The target is a putative gamma-glutamylcyclotransferase from Rhodobacterales.

Target sequence: MADIFLYGTLCDLELLQICLGRSLDEIDKQPARLDNYSVFWVKGRNFPVIKFVEGASAQGLVLFDLSNDELSRLDFYEGSFNYELRKVSIYIENKQLSDHTNMVEAQVYFNMDEKIEVGDQWSLRNWQAEFGVVSRRVAIEFMQLHNLSDEINLLMEYENIYSRVFKN

Starting binder sequence: MKKRKFSKEELIRRLRAAGLDAAADEIESLDSDEGGYIDFNSDIGAILAAILDSVDDEDARAAKLRSLGELFAKDGISHRELLFWLRR

Structure prediction before any mutation:
Amino acid sequence: MADIFLYGTLCDLELLQICLGRSLDEIDKQPARLDNYSVFWVKGRNFPVIKFVEGASAQGLVLFDLSNDELSRLDFYEGSFNYELRKVSIYIENKQLSDHTNMVEAQVYFNMDEKIEVGDQWSLRNWQAEFGVVSRRVAIEFMQLHNLSDEINLLMEYENIYSRVFKN
Amino acid sequence: MKKRKFSKEELIRRLRAAGLDAAADEIESLDSDEGGYIDFNSDIGAILAAILDSVDDEDARAAKLRSLGELFAKDGISHRELLFWLRR
């Protein structure tokens, strides 16, 4: 069981459901904040990376008590693009808690290359408008490769999927 | 935190030997640092774009991406690292 803070494309609930392989109805998910980080578009690309920025705050969604299968699916989706989990402290943004910081430990996907150049500050809304439809269609086919990745050339498979989806 | 740098001349040679001439031409056109090195993270996007733009046929593009993956695997660059830059 794992608690995961999401900050990027997986905050799109349609994409998240595709990646988890089931309805989100029974998943405990809450708005949350990770202090001293900010989320940016990767320079020239259509997806984000999170970076340390003292004094900033990254808004997102924490998922609680993910099953091993759900975590395996997220690891496939994020891990295929070189993201790995690291522990952080987050603040749950719950309007019912008036007197106390609601900080909990969670894990966050960080790109393993810390030297990635960034562009503008990330906007989920802009991503949803410009890239969401294609990205969700790609994810539907890409996630069918889950549990097959050790035997499959993912570079070839991703390009074939993207090309087919983009043309149609 | 290691940057992956390649000798520009040697990378061009390896790309051409692998049949990746469009990528080699792209790298040849780029400036290198004082030692004649280029940075993987700065230039991999141009390499990928050159490959994708050079061939319209899906199978041919996939074969070139396989060749690129094999070329960089010898330097310890994983398919996951390459897939990050291929992601659209």

All structures and effects reported here come from a structural model and, though plausible, have not been checked by experiment.

## Trial 1: positions 1 and 79

Histidine in place of the binder's Met1, with phenylalanine in place of His79, is predicted to destabilize the complex severely. Met1 only grazes target Lys115, and His79 target Asn153 and Leu155. The variant has no reliable bound position, a loss these faint contacts do not explain.

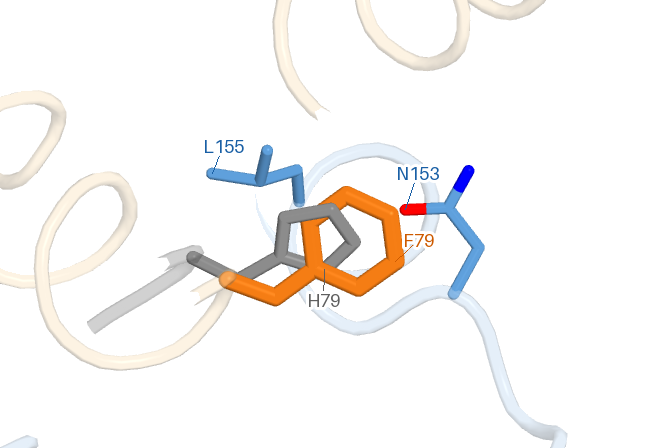
Phenylalanine in place of His79 near target Asn153 and Leu155, with the old side chain gray, the new one orange and target residues blue. The close-ups each come from a single predicted structure, whose polar contacts are dashed; a bond that most other predictions lack is treated as absent in the text.

## Trial 2: positions 86 and 87

With isoleucine in place of Leu86 and tyrosine in place of Arg87, the complex is predicted to be greatly destabilized. Leu86 rests on target Leu155 and Tyr158, while Arg87 lies against target Phe47 and Phe81. Either new shape may fit poorly, and the model cannot place the variant with confidence.

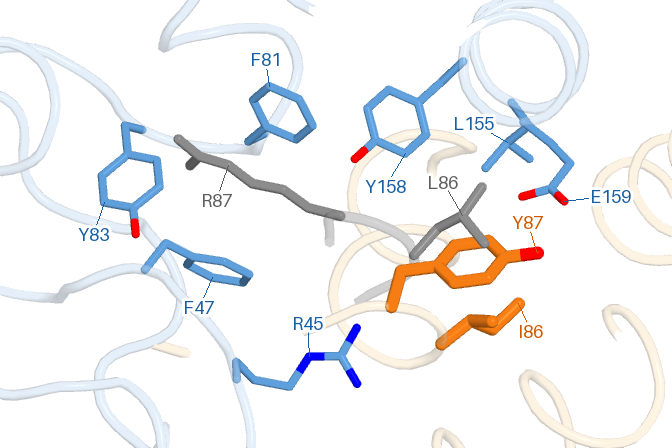
Ile86 and Tyr87 overlaid on the earlier pose, near target Phe47, Phe81, Leu155 and Tyr158.

## Trial 3: positions 87 and 88

Strong destabilization is predicted for glycine in place of Arg87 and lysine in place of Arg88. Glycine removes the side chain that meets the target's phenylalanines. Lysine keeps the charge but may not reproduce Arg88's salt bridge to target Glu159 or its packing against Tyr162. No dependable pose emerges.

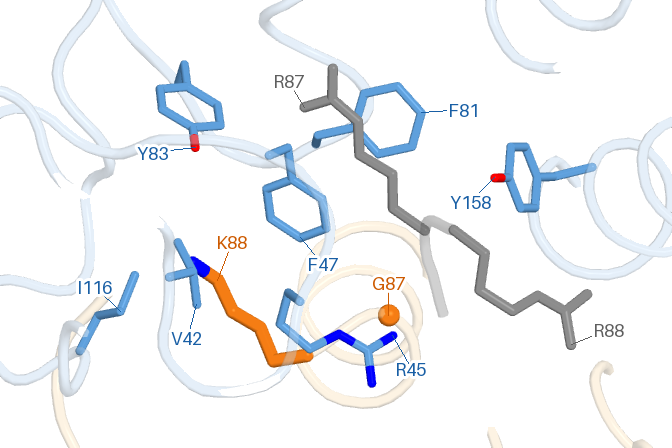
Gly87 and Lys88 overlaid on the earlier pose, with target Arg45, Phe47, Phe81 and Tyr158.

## Trial 4: positions 82 and 87

Lysine in place of Leu82 and valine in place of Arg87 are predicted to destabilize the complex sharply, leaving its geometry uncertain. Lysine puts a charge where leucine meets the target's nonpolar Leu155, and valine lacks arginine's reach. Either could be responsible.

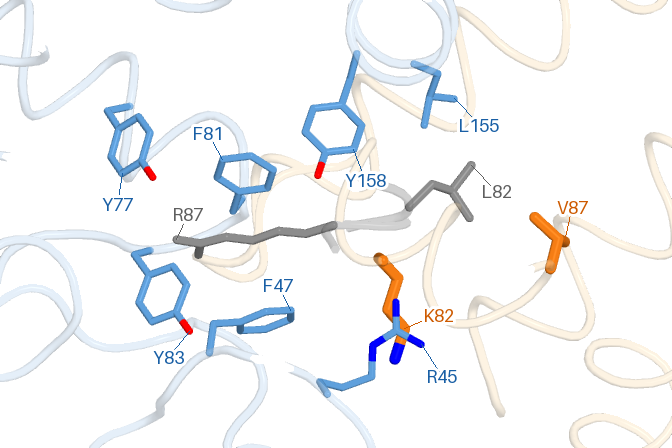
Lys82 and Val87 overlaid on the earlier pose, near target Phe47, Phe81 and Leu155.

## Trial 5: positions 1 and 65

Glutamine in place of Met1, together with tyrosine in place of Leu65, is predicted to be highly destabilizing. Met1 is peripheral, whereas helical Leu65 sits against target Glu159. A bulky ring may crowd that contact, but there is no trustworthy pose to confirm this.

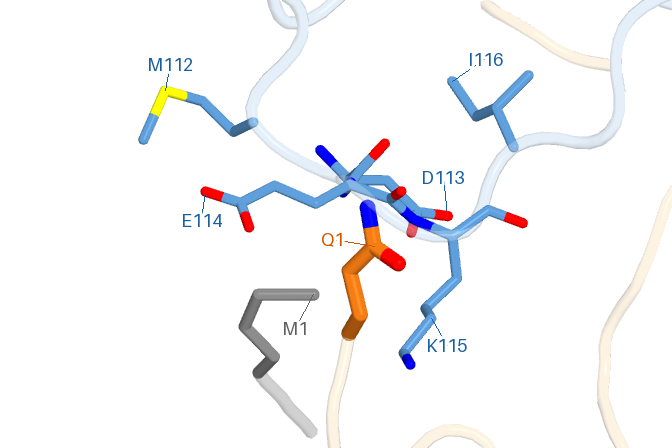
Gln1 overlaid on the earlier pose, beside target Asp113, Glu114 and Lys115.

## Trial 6: positions 83 and 84

For phenylalanine in place of Leu83 and tyrosine in place of Phe84, the model predicts a large destabilization and no settled binding mode. Leu83 contacts target Phe81, Leu155 and Tyr158, and Phe84 nestles among target Val42, Phe47, Tyr83 and Ile116. These largely hydrophobic surroundings may not accept extra bulk or a hydroxyl.

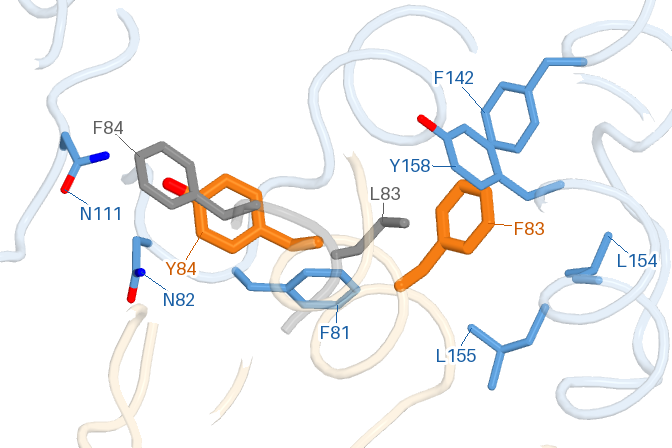
Phe83 and Tyr84 with target Phe81, Asn111, Leu155 and Tyr158.

## Trial 7: positions 1 and 3

Lysine in place of Met1 and tryptophan in place of Lys3 are predicted to destabilize the complex heavily. Both original residues meet only target Lys115, which a new lysine might repel. That hardly accounts for losing a defined pose, so the starting interface may itself be fragile.

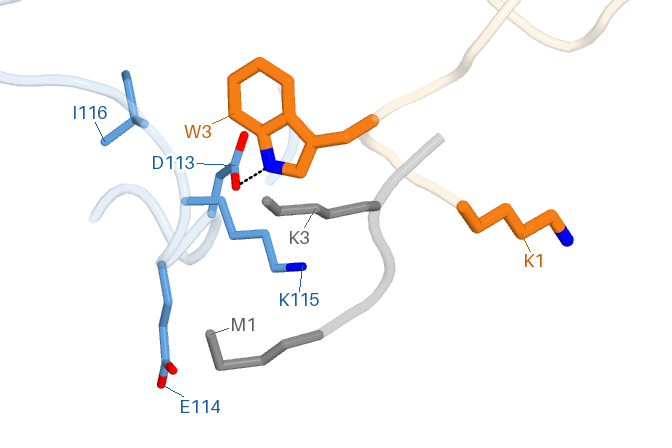
Lys1 and Trp3 near target Asp113, Glu114 and Lys115.

## Trial 8: positions 80 and 82

The complex is predicted to be far less stable with phenylalanine in place of both Arg80 and Leu82. A ring cannot supply Arg80's hydrogen bond to the backbone of target Gly79, and may fit target Leu155 less well than Leu82 does. The variant's placement is unresolved.

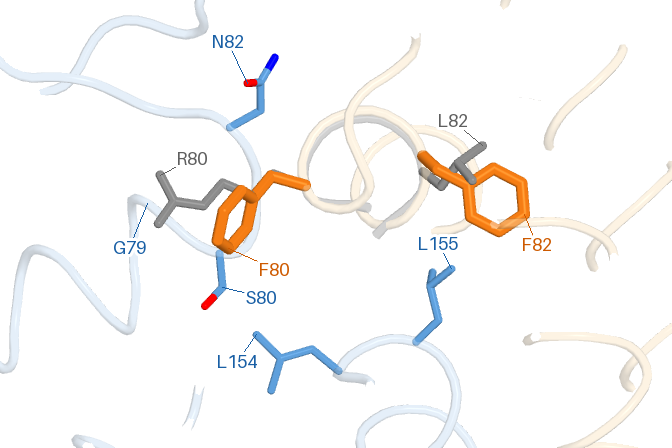
Phe80 and Phe82 overlaid on the earlier pose, near target Gly79, Ser80 and Leu155.

## Trial 9: positions 66 and 86

Phenylalanine in place of Arg66, paired with arginine in place of Leu86, is predicted to destabilize the complex greatly. Arg66 merely brushes target Asn153 and Met156. Introducing a charge where Leu86 covers target Leu155 and Tyr158 seems the likelier cause, though no credible pose is available.

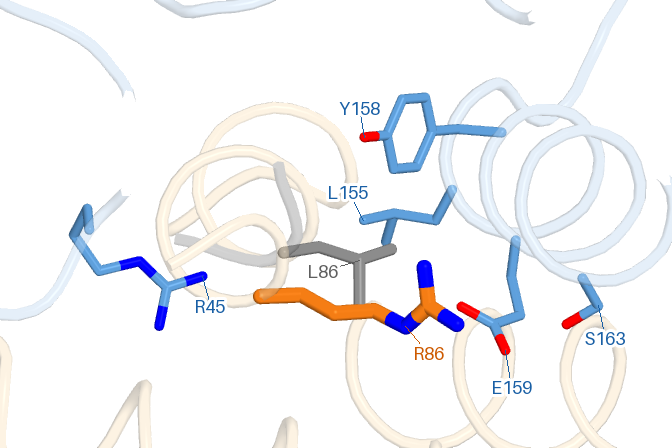
Arg86 overlaid on the earlier pose, near target Leu155, Tyr158 and Glu159.

## Trial 10: positions 61 and 82

A major destabilization is predicted with proline in place of Arg61 and glycine in place of Leu82. The side chain of Arg61 pairs with target Glu159 and hydrogen-bonds to Ser163, while Leu82 meets target Leu155. Both replacements give up these contacts and tend to disrupt helices. The pose is indeterminate, and the starting design remains the running best.

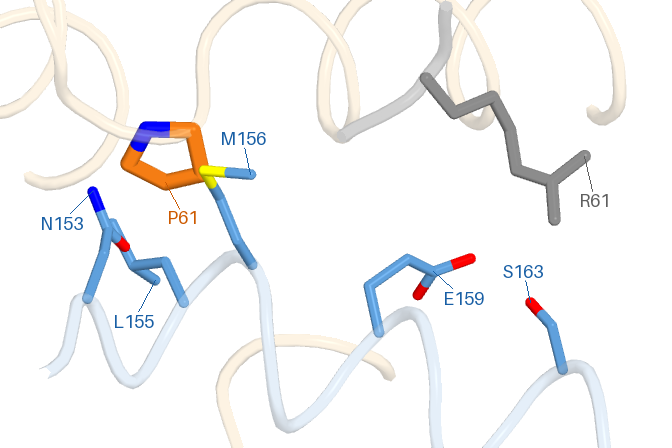
Pro61 overlaid on the earlier pose, near target Glu159 and Ser163.

## Trial 11: positions 49 and 69

Aspartate in place of Ala49 and glutamine in place of Gly69 are predicted to stabilize the complex greatly, and this variant becomes the running best. Ala49 has no persistent target contact, but Asp49 forms a salt bridge with target Arg45. Where Gly69 scarcely reaches target Leu155, Gln69 lies against it and hydrogen-bonds to Asn153. Binder Ser42 also gains a hydrogen bond to target Glu117, although Arg87 loses its backbone bond to target Arg45. Both helical positions acquire partners, so neither change can take sole credit.

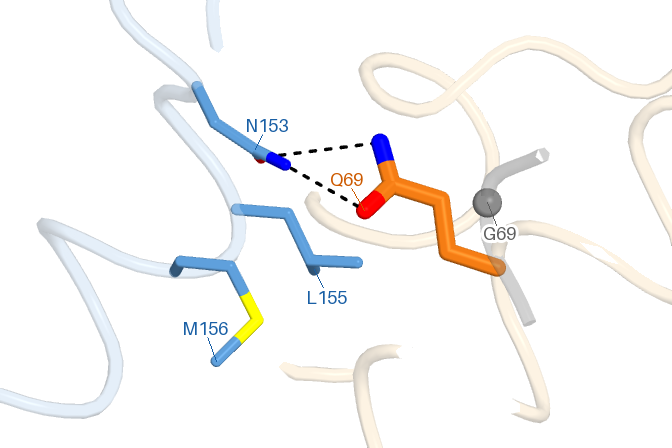
Glutamine in place of Gly69, with target Asn153, Leu155 and Met156.

## Trial 12: positions 49 and 87

Glutamate in place of Asp49 and proline in place of Arg87 are predicted to destabilize the complex clearly relative to the running best. Despite its matching charge, the longer Glu49 does not hold the salt bridge to target Arg45. Pro87 loses arginine's hydrogen bond to target Thr9 and its packing against Phe47 and Phe81. Both losses probably matter, and neither change is kept.

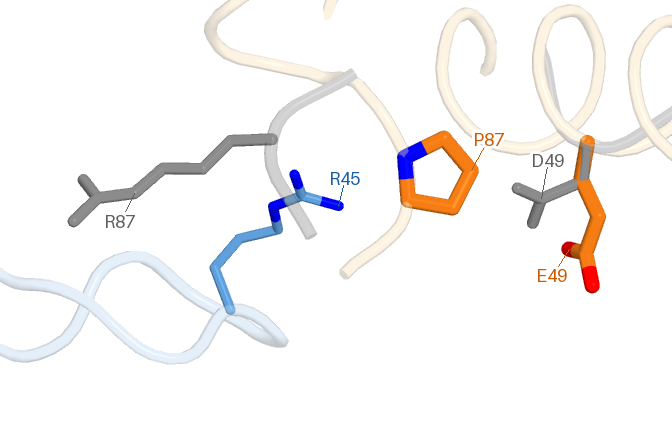
Glu49 and Pro87 with target Arg45, the old binder overlaid on the new pose.

## Trial 13: positions 79 and 80

With glutamate in place of His79 and lysine in place of Arg80, predicted stability is essentially unchanged. His79 contacts target Leu155, whereas Glu79 also reaches Asn153 and Leu154 and hydrogen-bonds to the backbone of both leucines. Position 80 now only skims the target with either residue. Binder Arg87 gains a salt bridge to target Glu78, but binder Glu58 loses one to target Lys167, perhaps offsetting the gains. The running best stands.

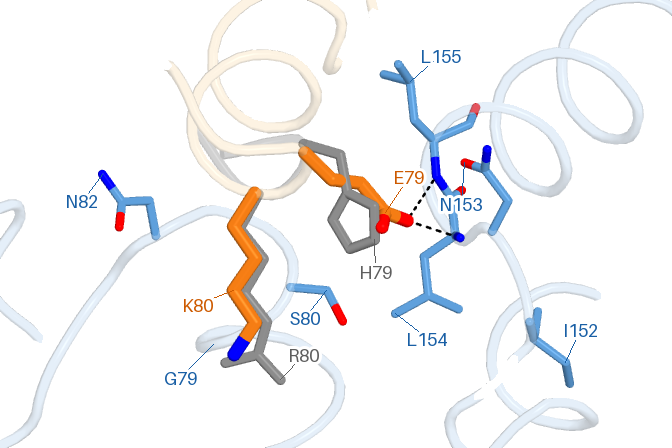
Glu79 and Lys80 with target Gly79, Ser80, Asn153, Leu154 and Leu155.

## Trial 14: positions 62 and 80

Leucine in place of Ala62, with lysine in place of Arg80, is predicted to stabilize the complex clearly, and both changes carry forward. Ala62 barely reaches target Met156 and Asn160, while the larger Leu62 packs against Glu159 and Asn160, plausibly filling a gap between the helices. Lys80 stays marginal, so leucine is the likelier contributor, though it is not tested alone. Binder His79 adds contacts with target Asn153 and Leu154, while binder Phe84 loses target Ile116.

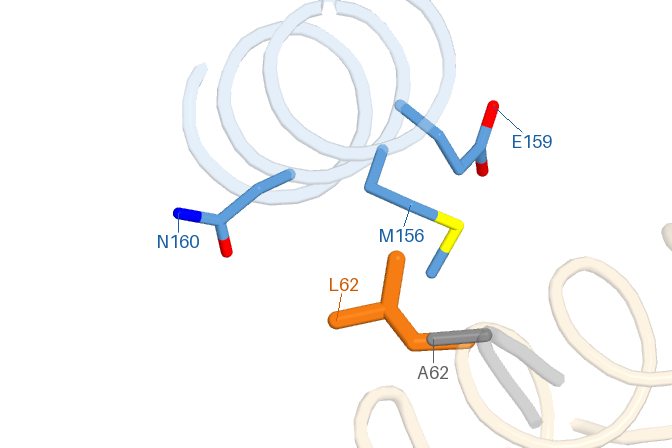
Leucine in place of Ala62, with target Met156, Glu159 and Asn160.

## Trial 15: positions 3 and 79

Serine in place of Lys3 and glutamate in place of His79 are predicted to leave the complex about as stable as the running best. Ser3 removes a like-charge pairing with target Lys115, but also the packing there. Glu79 gains a hydrogen bond to the backbone of target Leu154 and gives up contact with Leu155. These exchanges may cancel, and neither change is kept.

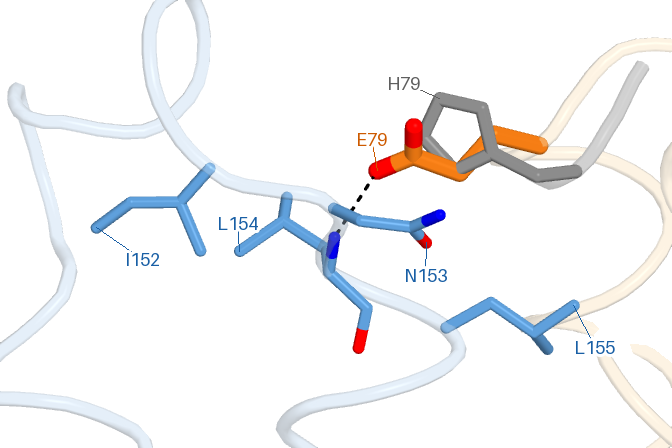
Glutamate in place of His79, with target Asn153, Leu154 and Leu155.

## What the predictions favor

The best design overall comes from trial 14 and carries Asp49, Leu62, Gln69 and Lys80. Its interface is modelled confidently, and it is predicted to form a far more stable complex than the starting design.

Final binder sequence: MKKRKFSKEELIRRLRAAGLDAAADEIESLDSDEGGYIDFNSDIGAILDAILDSVDDEDARLAKLRSLQELFAKDGISHKELLFWLRR

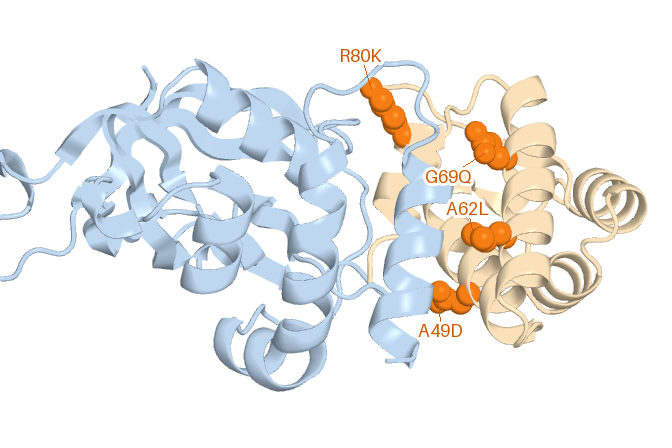
The final complex, with the target pale blue, the binder pale orange and the changed side chains as orange spheres.

The predictions favor a hydrophobic core on the binder's last helix: leucines at 82, 83 and 86 against target Leu155 and its neighbours, and Phe84 against target Phe47 and Tyr83. They also favor the terminal arginines, with Arg87 hydrogen-bonding to the backbone of target Phe76 and Tyr77, and Arg88 pairing with target Glu159.

Around this core, the predicted gains come with enlarging small helical residues: a short acidic side chain at 49 for target Arg45, an amide at 69 for target Asn153, and an aliphatic group at 62 against target Glu159 and Asn160. Position 79 appears to accept histidine or glutamate, and position 80 either arginine or lysine.

The predictions disfavor charge or extra bulk in the core, proline or glycine in place of helical contact residues, and any tested replacement of Arg87. These cautions are tentative, since all changes come in pairs and most are tested on a possibly fragile starting interface.